# Nanobody substitutions against a BrnT family toxin

The target is a BrnT family toxin from Gammaproteobacteria.

Target sequence: MNITFDPAKDRLNIANHGVSLALAARLEWDLMVCREDDREDYGELRLQCFAPIADQLYCVICIEDDDDYRIISLREATPREVRNYARDRQDW

Starting nanobody, numbered sequentially along the chain: QVQLVESGGGLVRTGGSLRLSCAASGSKLSSFIVKWYRQAPGLQREWIATILVLGKTKYASSVEGRFTGSRENEETVYLYLNNLEPEDTAVYYCEVRKPGSEVSYWGQGTQVTVSS

Modelled complex:
């Protein structure tokens, strides 16, 4: 898996959410649940994914192209999102 | 215990069509990237199609225009095989992986045989 991000997006993410986009490499992607991020027309398809690092769930927005992932934003999940994740997750 | 199963293979005449399915028993594939491969006797396994989580597709040049991958529900991913030729005879496999994961799951394959 290759993770990339725009340095300008990283600066914005730190300003808005207090975390670097580089943190996405530490997510437990095996445990992710994702869906289309259709909150706005982005001109390209974006995934909204929820995955943990240790006991903390994160929401990551990204664009997928095979094994390449461009990270757009990263933040801690809200309590409602944690409850939805617990309901929706599936272990293999 | 989740099992990944391909189905829909069979014997078909040149020019015919088949629909292959990739499904996990008791589970959904909605968060998985699905890739299709095929292997003819004596040849290396060949990648032929990728269906991304949101349904965007990519194809090997050997099948582009004839094969179509599709997500029609959360449980099953399909590969439509059209205008089949004898050279398409192979065992067809699906591989599934969550985005970013190092872990892949494979089915046992489904045989497609195209007769003259």
């Amino acid at each position: 898996m290759n993770i990339t991000f725009d340095p300008a997006k990283d600066r914005l993410n730190i300003a808005n959410h207090g975390v670097s986009l580089a943190l996405a490499a530490r997510l437990e992607w095996d445990l992710m649940v994702c869906r289309e991020d259709d909150r706005e027309d982005y001109g390209e398809l974006r995934l909204q994914c929820f995955a943990p690092i240790a006991d903390q769930l994160y929401c990551v927005i990204c664009i997928e192209d095979d094994d390449d992932y461009r990270i757009i934003s990263l933040r801690e999940a809200t309590p409602r999102e944690v409850r939805n994740y617990a309901r929706d997750r599936q272990d293999w | 215990q989740v099992q990944l199963v391909e189905s829909g293979g069979g014997l078909v005449r040149t020019g015919g069509s088949l629909r292959l399915s990739c499904a996990a028993s008791g589970s959904k594939l909605s968060s998985f990237i699905v890739k299709w491969y095929r292997q003819a006797p004596g040849l290396q396994r060949e990648w032929i199609a990728t269906i991304l989580v949101l349904g965007k597709t990519k194809y090997a040049s050997s099948v582009e225009g004839r094969f179509t991958g599709s997500r029609e529900n959360e449980e099953t991913v399909y590969l439509y095989l059209n205008n089949l030729e004898p050279e398409d005879t192979a065992v067809y496999y699906c591989e599934v992986r969550k985005p970013g994961s190092e872990v892949s799951y494979w089915g046992q394959g489904t045989q497609v045989t195209v007769s003259s």

All structures and binding effects described here are computed predictions, not measurements.

## Design 1: p.Ser31Thr

The modeled complex suggests that p.Ser31Thr loosens binding relative to the starting nanobody, the first baseline. The binder's Ser31, in CDR1, hydrogen-bonds to the backbone of target Cys34, which lies in a strand. Threonine keeps the hydroxyl but adds a methyl group that may be hard to accommodate. No reliable pose emerges to confirm this, and serine stays.

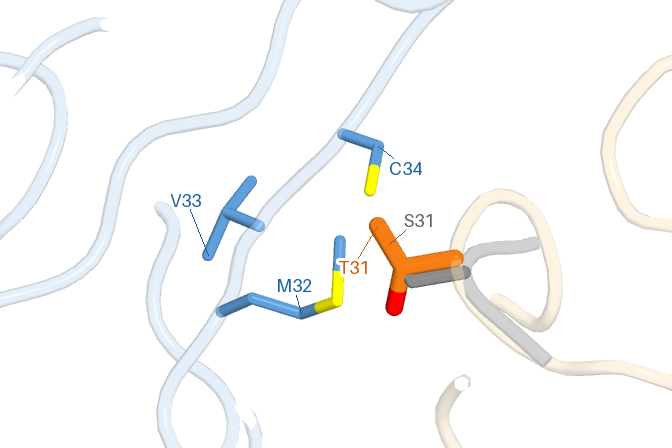
The p.Ser31Thr site with target Met32, Val33 and Cys34, showing the old side chain in gray, the new one in orange and target residues in blue. Dashes in these pictures mark polar contacts in a single prediction; the text follows the consensus of the predictions, so the two can differ.

## Design 2: p.Ser27Gly

After p.Ser27Gly, the binder is expected to match the baseline in affinity. Ser27 in CDR1 hydrogen-bonds to target Gln90 and Trp92, whereas glycine makes no stable contact. The pose shifts: binder Lys35 gains a salt bridge to target Asp30, while those to target Asp66 and Asp67 disappear. Gains and losses may cancel, and the baseline is unchanged.

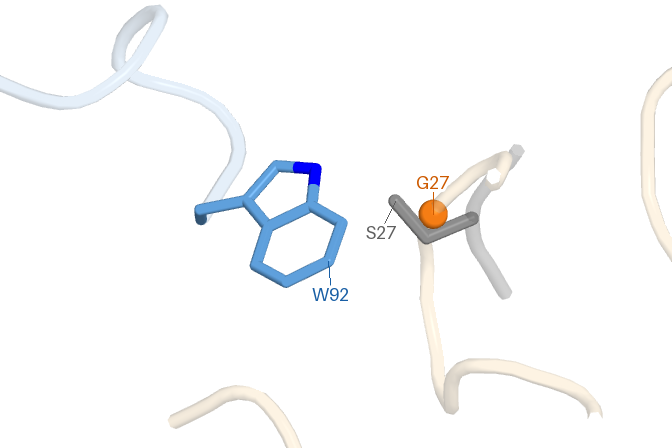
The p.Ser27Gly site with target Trp92, the old binder superposed on the new pose.

## Design 3: p.Phe32Trp

The predicted effect of p.Phe32Trp on binding is a reduction from the baseline. Phe32 in CDR1 is one of several binder residues gathered around target Trp92. A larger aromatic ring could crowd that arrangement, although the variant cannot be placed with enough confidence to tell. Phenylalanine is retained.

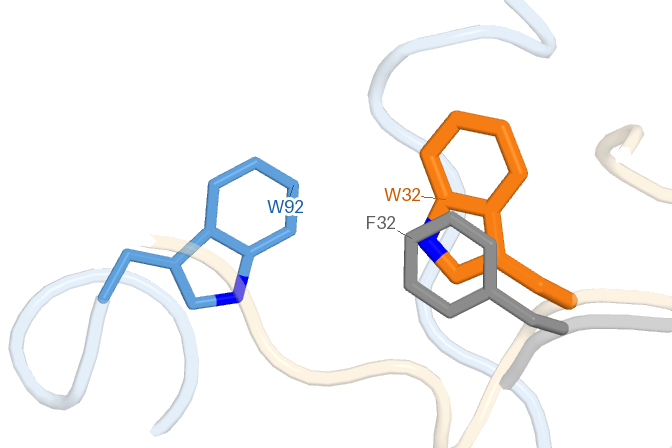
The p.Phe32Trp site with target Trp92.

## Design 4: p.Ile33Lys

Modeling suggests that p.Ile33Lys tightens binding relative to the baseline. Ile33 in CDR1 only grazes target Glu64, Asp66 and Tyr69. Lysine forms a salt bridge with target Asp67 and hydrogen bonds to the Asp66 backbone and Tyr69. Binder Lys35 also replaces Lys58 as the partner of target Asp66.

A long, positive side chain plausibly suits this run of acidic residues better than a hydrocarbon does. This design becomes the baseline.

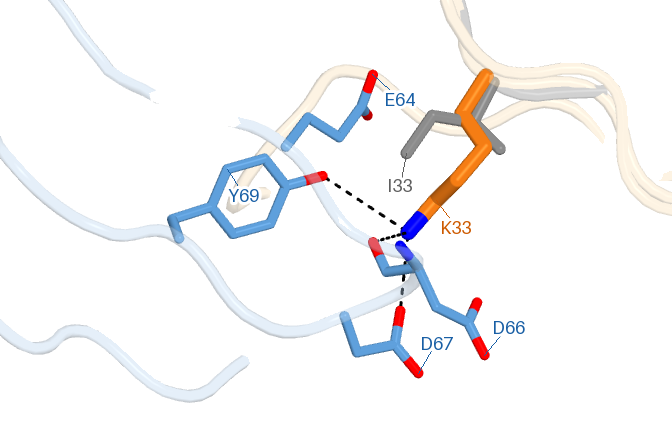
The p.Ile33Lys site with target Glu64, Asp66, Asp67 and Tyr69.

## Design 5: p.Val96Trp

With p.Val96Trp, the binder is predicted to suffer a large loss in affinity against the baseline. Val96 in CDR3 rests against target Trp92, and the variant has no dependable pose. A bulky indole may fill space that the target's own tryptophan needs, as may also happen at binder position 32. Valine stays.

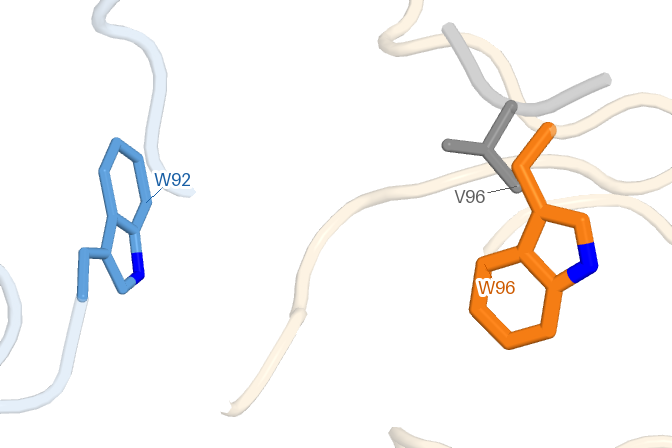
The p.Val96Trp site with target Trp92.

## Design 6: p.Lys98Arg and p.Val103Arg

The computed effect of p.Lys98Arg with p.Val103Arg is an improvement in binding over the baseline. Both lie in CDR3. Lys98 hydrogen-bonds to the backbone of target Asp30 and Met32. Arginine, whose guanidinium group offers more donors, keeps those bonds and adds one to the backbone of target Gln90. At binder position 103, valine lies against target Asp30, while arginine scarcely reaches it.

The contacts point toward Arg98, but this comparison cannot separate the two substitutions. Both enter the baseline.

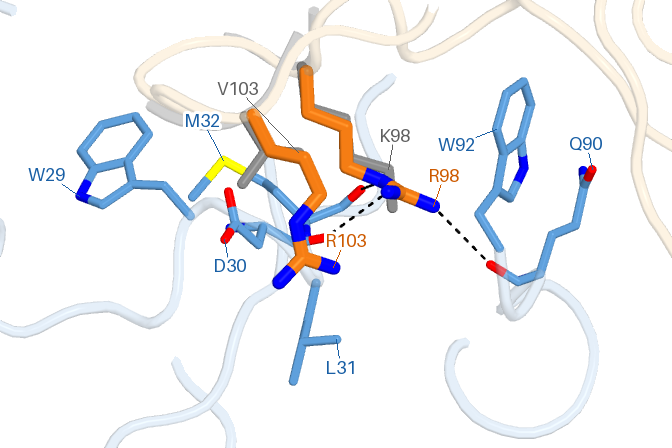
The p.Lys98Arg and p.Val103Arg sites with target Trp29, Asp30, Leu31, Met32, Gln90 and Trp92.

## Design 7: p.Ser31Asn

The model indicates that p.Ser31Asn weakens binding compared with the baseline. Asparagine preserves the hydrogen bond to the backbone of target Cys34 and adds contact with target Val33. However, binder Val2, Ala24 and Ser27 lose their packing against target Trp92, even as binder Arg98 gains some. The larger side chain may keep the local bond at the expense of the surrounding fit. Serine remains.

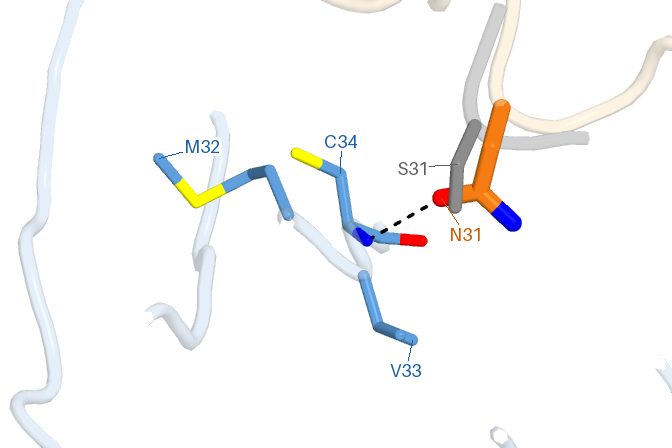
The p.Ser31Asn site with target Met32, Val33 and Cys34.

## Design 8: p.Leu52Val and p.Ser101Ala

After p.Leu52Val and p.Ser101Ala, the binder is expected to fall far below the baseline in affinity. In CDR2, valine touches target Glu64 as leucine does. In CDR3, alanine still meets target Asp30 but lacks serine's hydrogen bond to it. The backbone of binder residues 102 and 103 now bonds to that aspartate, while binder Lys33 loses its bond to target Tyr69. Either substitution could be responsible, and neither is kept.

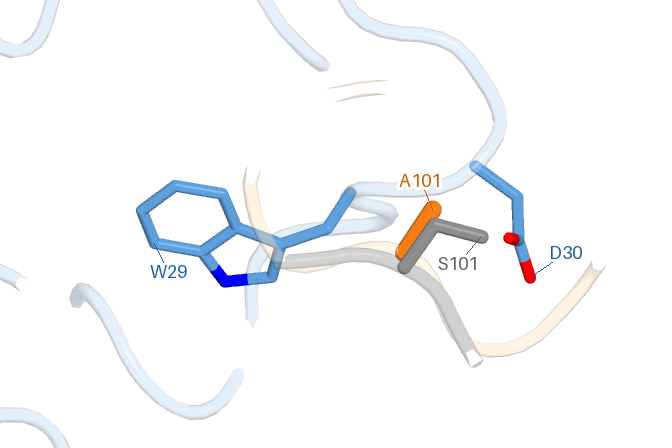
The p.Ser101Ala site with target Trp29 and Asp30.

## Design 9: p.Ser27Asn

The effect of p.Ser27Asn on binding, judged against the baseline, is predicted to be neutral. Serine here hydrogen-bonds to target Gln90 and lies against Trp92. Asparagine touches both and bonds to Trp92 instead. With glycine also tolerated, this position appears to have no strict side-chain requirement. The baseline stands.

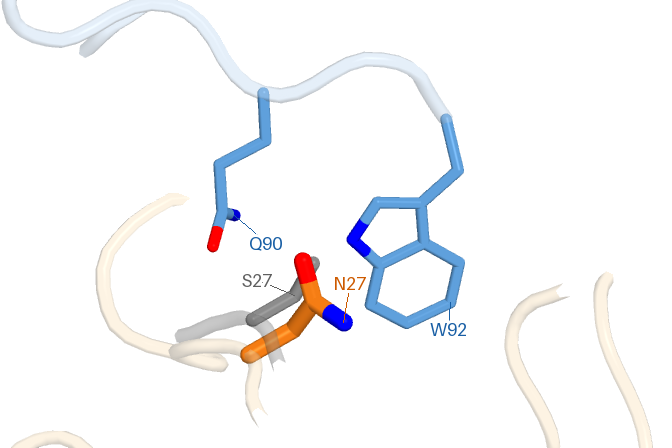
The p.Ser27Asn site with target Gln90 and Trp92.

## Design 10: p.Val53Ile

The modeled complex suggests that p.Val53Ile loosens binding versus the baseline. Val53 in CDR2 contacts target Leu47, and its backbone hydrogen-bonds to target Glu64. Isoleucine keeps both interactions and also reaches target Cys34, but binder Lys33 and Gly100 lose their bonds to target Tyr69. The extra carbon may nudge the neighboring loops out of their preferred fit. Valine is retained.

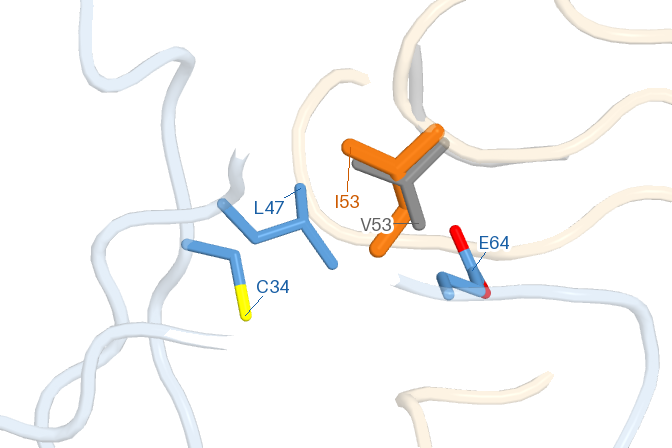
The p.Val53Ile site with target Cys34, Leu47 and Glu64.

## Design 11: p.Ser30Thr and p.Ser101Asp

With p.Ser30Thr and p.Ser101Asp, the binder shows a large predicted loss in affinity relative to the baseline. Ser30 in CDR1 only brushes target Cys34, and threonine makes no lasting contact. At binder position 101, a hydrogen bond to target Asp30 gives way to two negative charges close together. Repulsion is a plausible cause, though the threonine's share is unknown. Both substitutions are discarded.

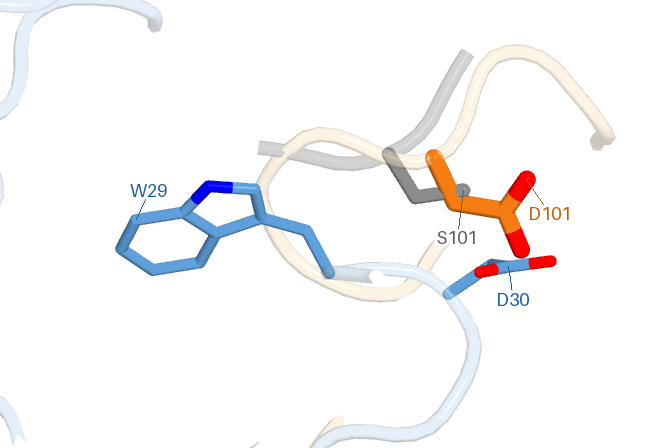
The p.Ser101Asp site with target Trp29 and Asp30.

## Design 12: p.Ser31Ala

The computed effect of p.Ser31Ala is a reduction in binding from the baseline. Without the hydroxyl, the binder loses this hydrogen bond to the backbone of target Cys34, and alanine makes no consistent contact in its place. Taken with threonine and asparagine, this suggests that the site needs a side chain that is both very small and able to hydrogen-bond. Serine stays.

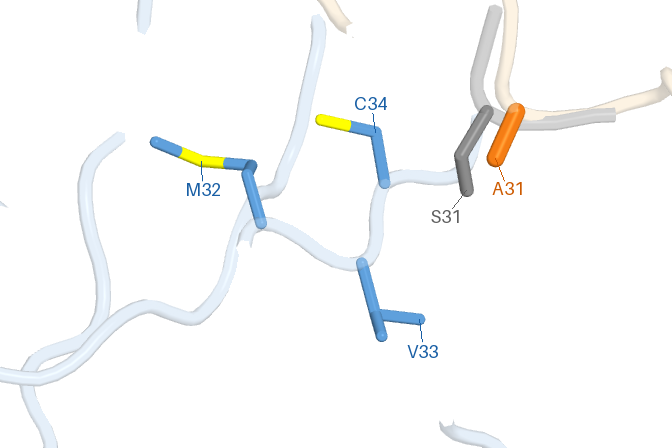
The p.Ser31Ala site with target Met32, Val33 and Cys34.

## Design 13: p.Leu52Ile

Modeling suggests that p.Leu52Ile weakens binding against the baseline. Both isomers lie against target Glu64, and binder Pro99 even gains contact with target Met32, so the contacts do not explain the decline. Branching next to the backbone, a feature shared with valine in design 8, may suit this CDR2 position poorly. Leucine is kept.

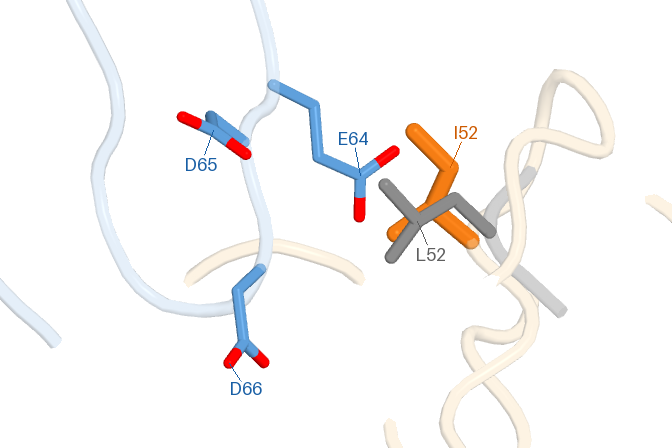
The p.Leu52Ile site with target Glu64, Asp65 and Asp66.

## Design 14: p.Glu102Ser

After p.Glu102Ser, the binder is expected to gain affinity over the baseline. Glutamate and serine at this CDR3 position both make only marginal contact with target Asp30, and no new interaction accounts for the result. Removing a negative charge near the aspartate may relieve repulsion, which can act without direct contact. This design becomes the baseline.

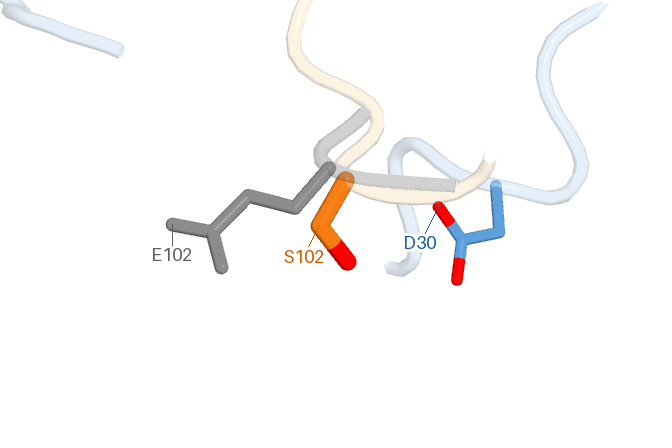
The p.Glu102Ser site with target Asp30.

## Design 15: p.Ser101Trp

The predicted effect of p.Ser101Trp on binding is neutral relative to the baseline. Serine's hydrogen bond to target Asp30 disappears, as does the bond from the binder's Gly100 backbone to target Tyr69. Tryptophan instead settles against target Ile3, Ala25 and Trp29. This hydrophobic packing may offset the losses, so the serine's bond appears replaceable. The baseline keeps Ser101.

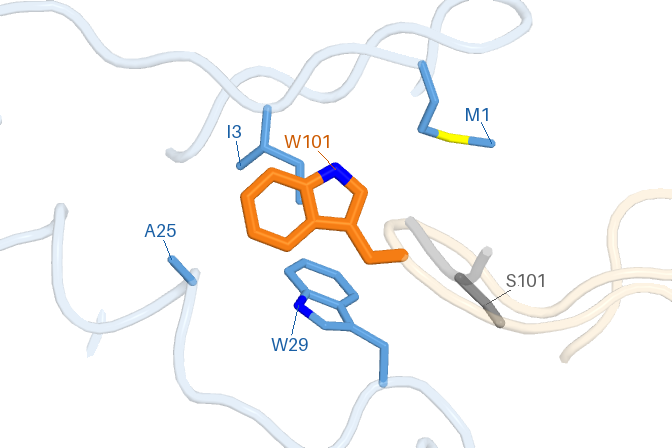
The p.Ser101Trp site with target Met1, Ile3, Ala25 and Trp29, the old binder superposed on the new pose.

## Design 16: p.Lys33Ile

The model indicates that p.Lys33Ile, which restores the starting residue, greatly loosens binding versus the baseline. Lysine's links to target Asp66, Asp67 and Tyr69 give way to a glancing contact with target Glu64. Binder Lys35 and Lys58 also lose their salt bridges to target Asp66 and Asp65, respectively. The charge at binder position 33 thus seems to support a wider network along the acidic loop. Lysine remains.

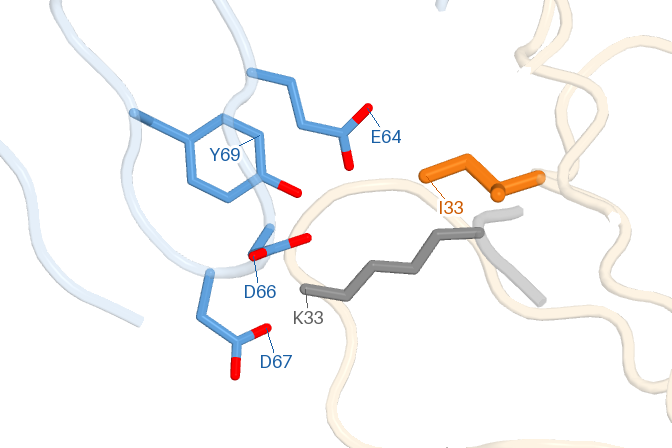
The p.Lys33Ile site with target Glu64, Asp66, Asp67 and Tyr69.

## Design 17: p.Arg98Lys

With p.Arg98Lys, the binder is predicted to lose affinity relative to the baseline. Binder Arg98 here hydrogen-bonds to the backbone of target Asp30, Met32 and Trp92. Lysine keeps only the bond to Met32 and also loses packing against target Leu31. Because the charge is the same, arginine's shape and extra donors probably make the difference.

This reversal isolates one half of design 6 and supports a contribution from Arg98, which stays. The value of binder Arg103 remains unresolved.

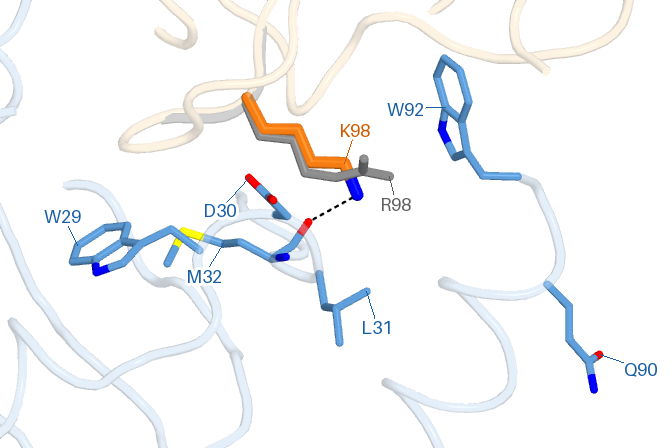
The p.Arg98Lys site with target Trp29, Asp30, Leu31, Met32, Gln90 and Trp92.

## Design 18: p.Lys33Arg

The computed effect of p.Lys33Arg on binding is neutral against the baseline. Arginine keeps the salt bridge with target Asp67 but not the hydrogen bonds to Asp66 and Tyr69, while binder Lys35 gains its own bridge to Asp67. Set beside isoleucine, this suggests that positive charge matters more here than the exact hydrogen-bond pattern. The baseline retains lysine.

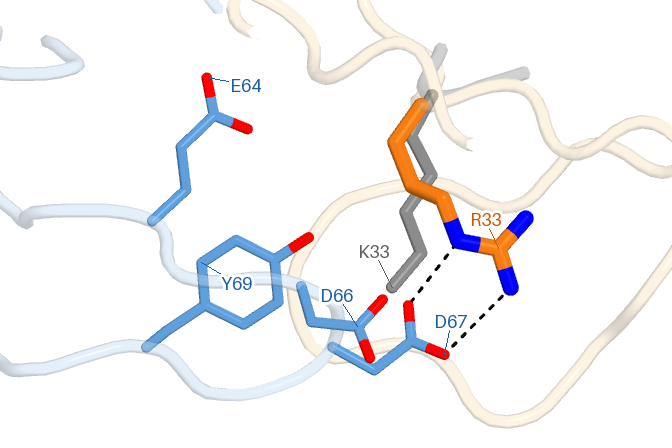
The p.Lys33Arg site with target Glu64, Asp66, Asp67 and Tyr69.

## Design 19: p.Ser31Leu and p.Ser101Phe

Modeling suggests that p.Ser31Leu with p.Ser101Phe sharply weakens binding compared with the baseline. Hydrophobic side chains replace the serines that bond to target Cys34 and Asp30, and no trustworthy pose results. Leucine is the likelier cause, since binder position 31 accepts none of its other replacements while position 101 tolerates tryptophan. The pair cannot establish this, and neither substitution is kept.

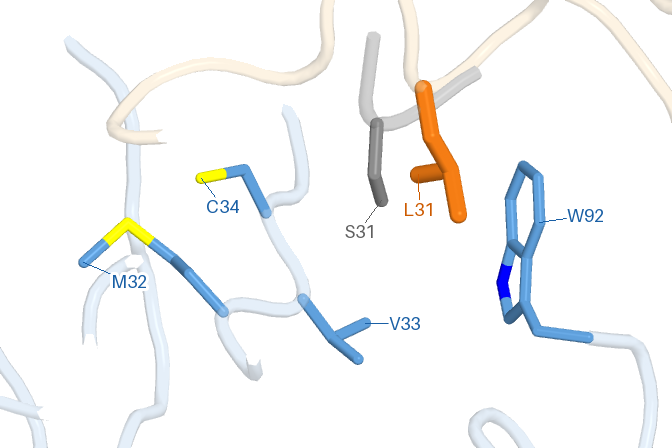
The p.Ser31Leu site with target Met32, Val33, Cys34 and Trp92.

## The resulting nanobody

The best design overall is design 14, which carries p.Ile33Lys, p.Lys98Arg, p.Glu102Ser and p.Val103Arg. It is predicted to bind far better than the starting nanobody, with moderate confidence in the modeled interface.

Final sequence: QVQLVESGGGLVRTGGSLRLSCAASGSKLSSFKVKWYRQAPGLQREWIATILVLGKTKYASSVEGRFTGSRENEETVYLYLNNLEPEDTAVYYCEVRRPGSSRSYWGQGTQVTVSS

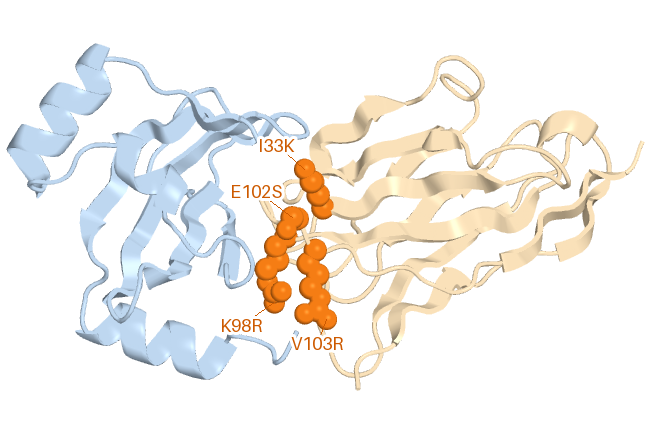
The whole final complex, with the target in pale blue, the binder in pale orange and side chains that differ from the start as orange spheres.

## What this target wants from a binder

The predictions favor positive charge facing the target's acidic loop at Asp65 to Asp67. Lysine or arginine serves at binder position 33, supported by Lys35, Lys56 and Lys58. At binder position 98 they favor arginine over lysine, apparently because it bonds to several target backbone groups. Near target Asp30, serine is preferred to glutamate at binder position 102, and aspartate at 101 is suspect.

Elsewhere, the predictions favor preserving the existing fit. Binder Ser31 supplies a small hydrogen-bond donor to the backbone of target Cys34. Binder Val2, Ala24, Leu29, Phe32, Val96 and Tyr105 surround target Trp92, and tryptophan is disfavored at both 32 and 96. In CDR2, leucine at 52 and valine at 53 each fare better than isoleucine against the target surface around Glu64 and Leu47.

Binder position 27 tolerates glycine or asparagine, and 101 tolerates tryptophan, without predicted gain. The changes to avoid are removing the positive charge at binder position 33, replacing Ser31, adding bulk around target Trp92 at positions 32 or 96, and placing acidic side chains near target Asp30.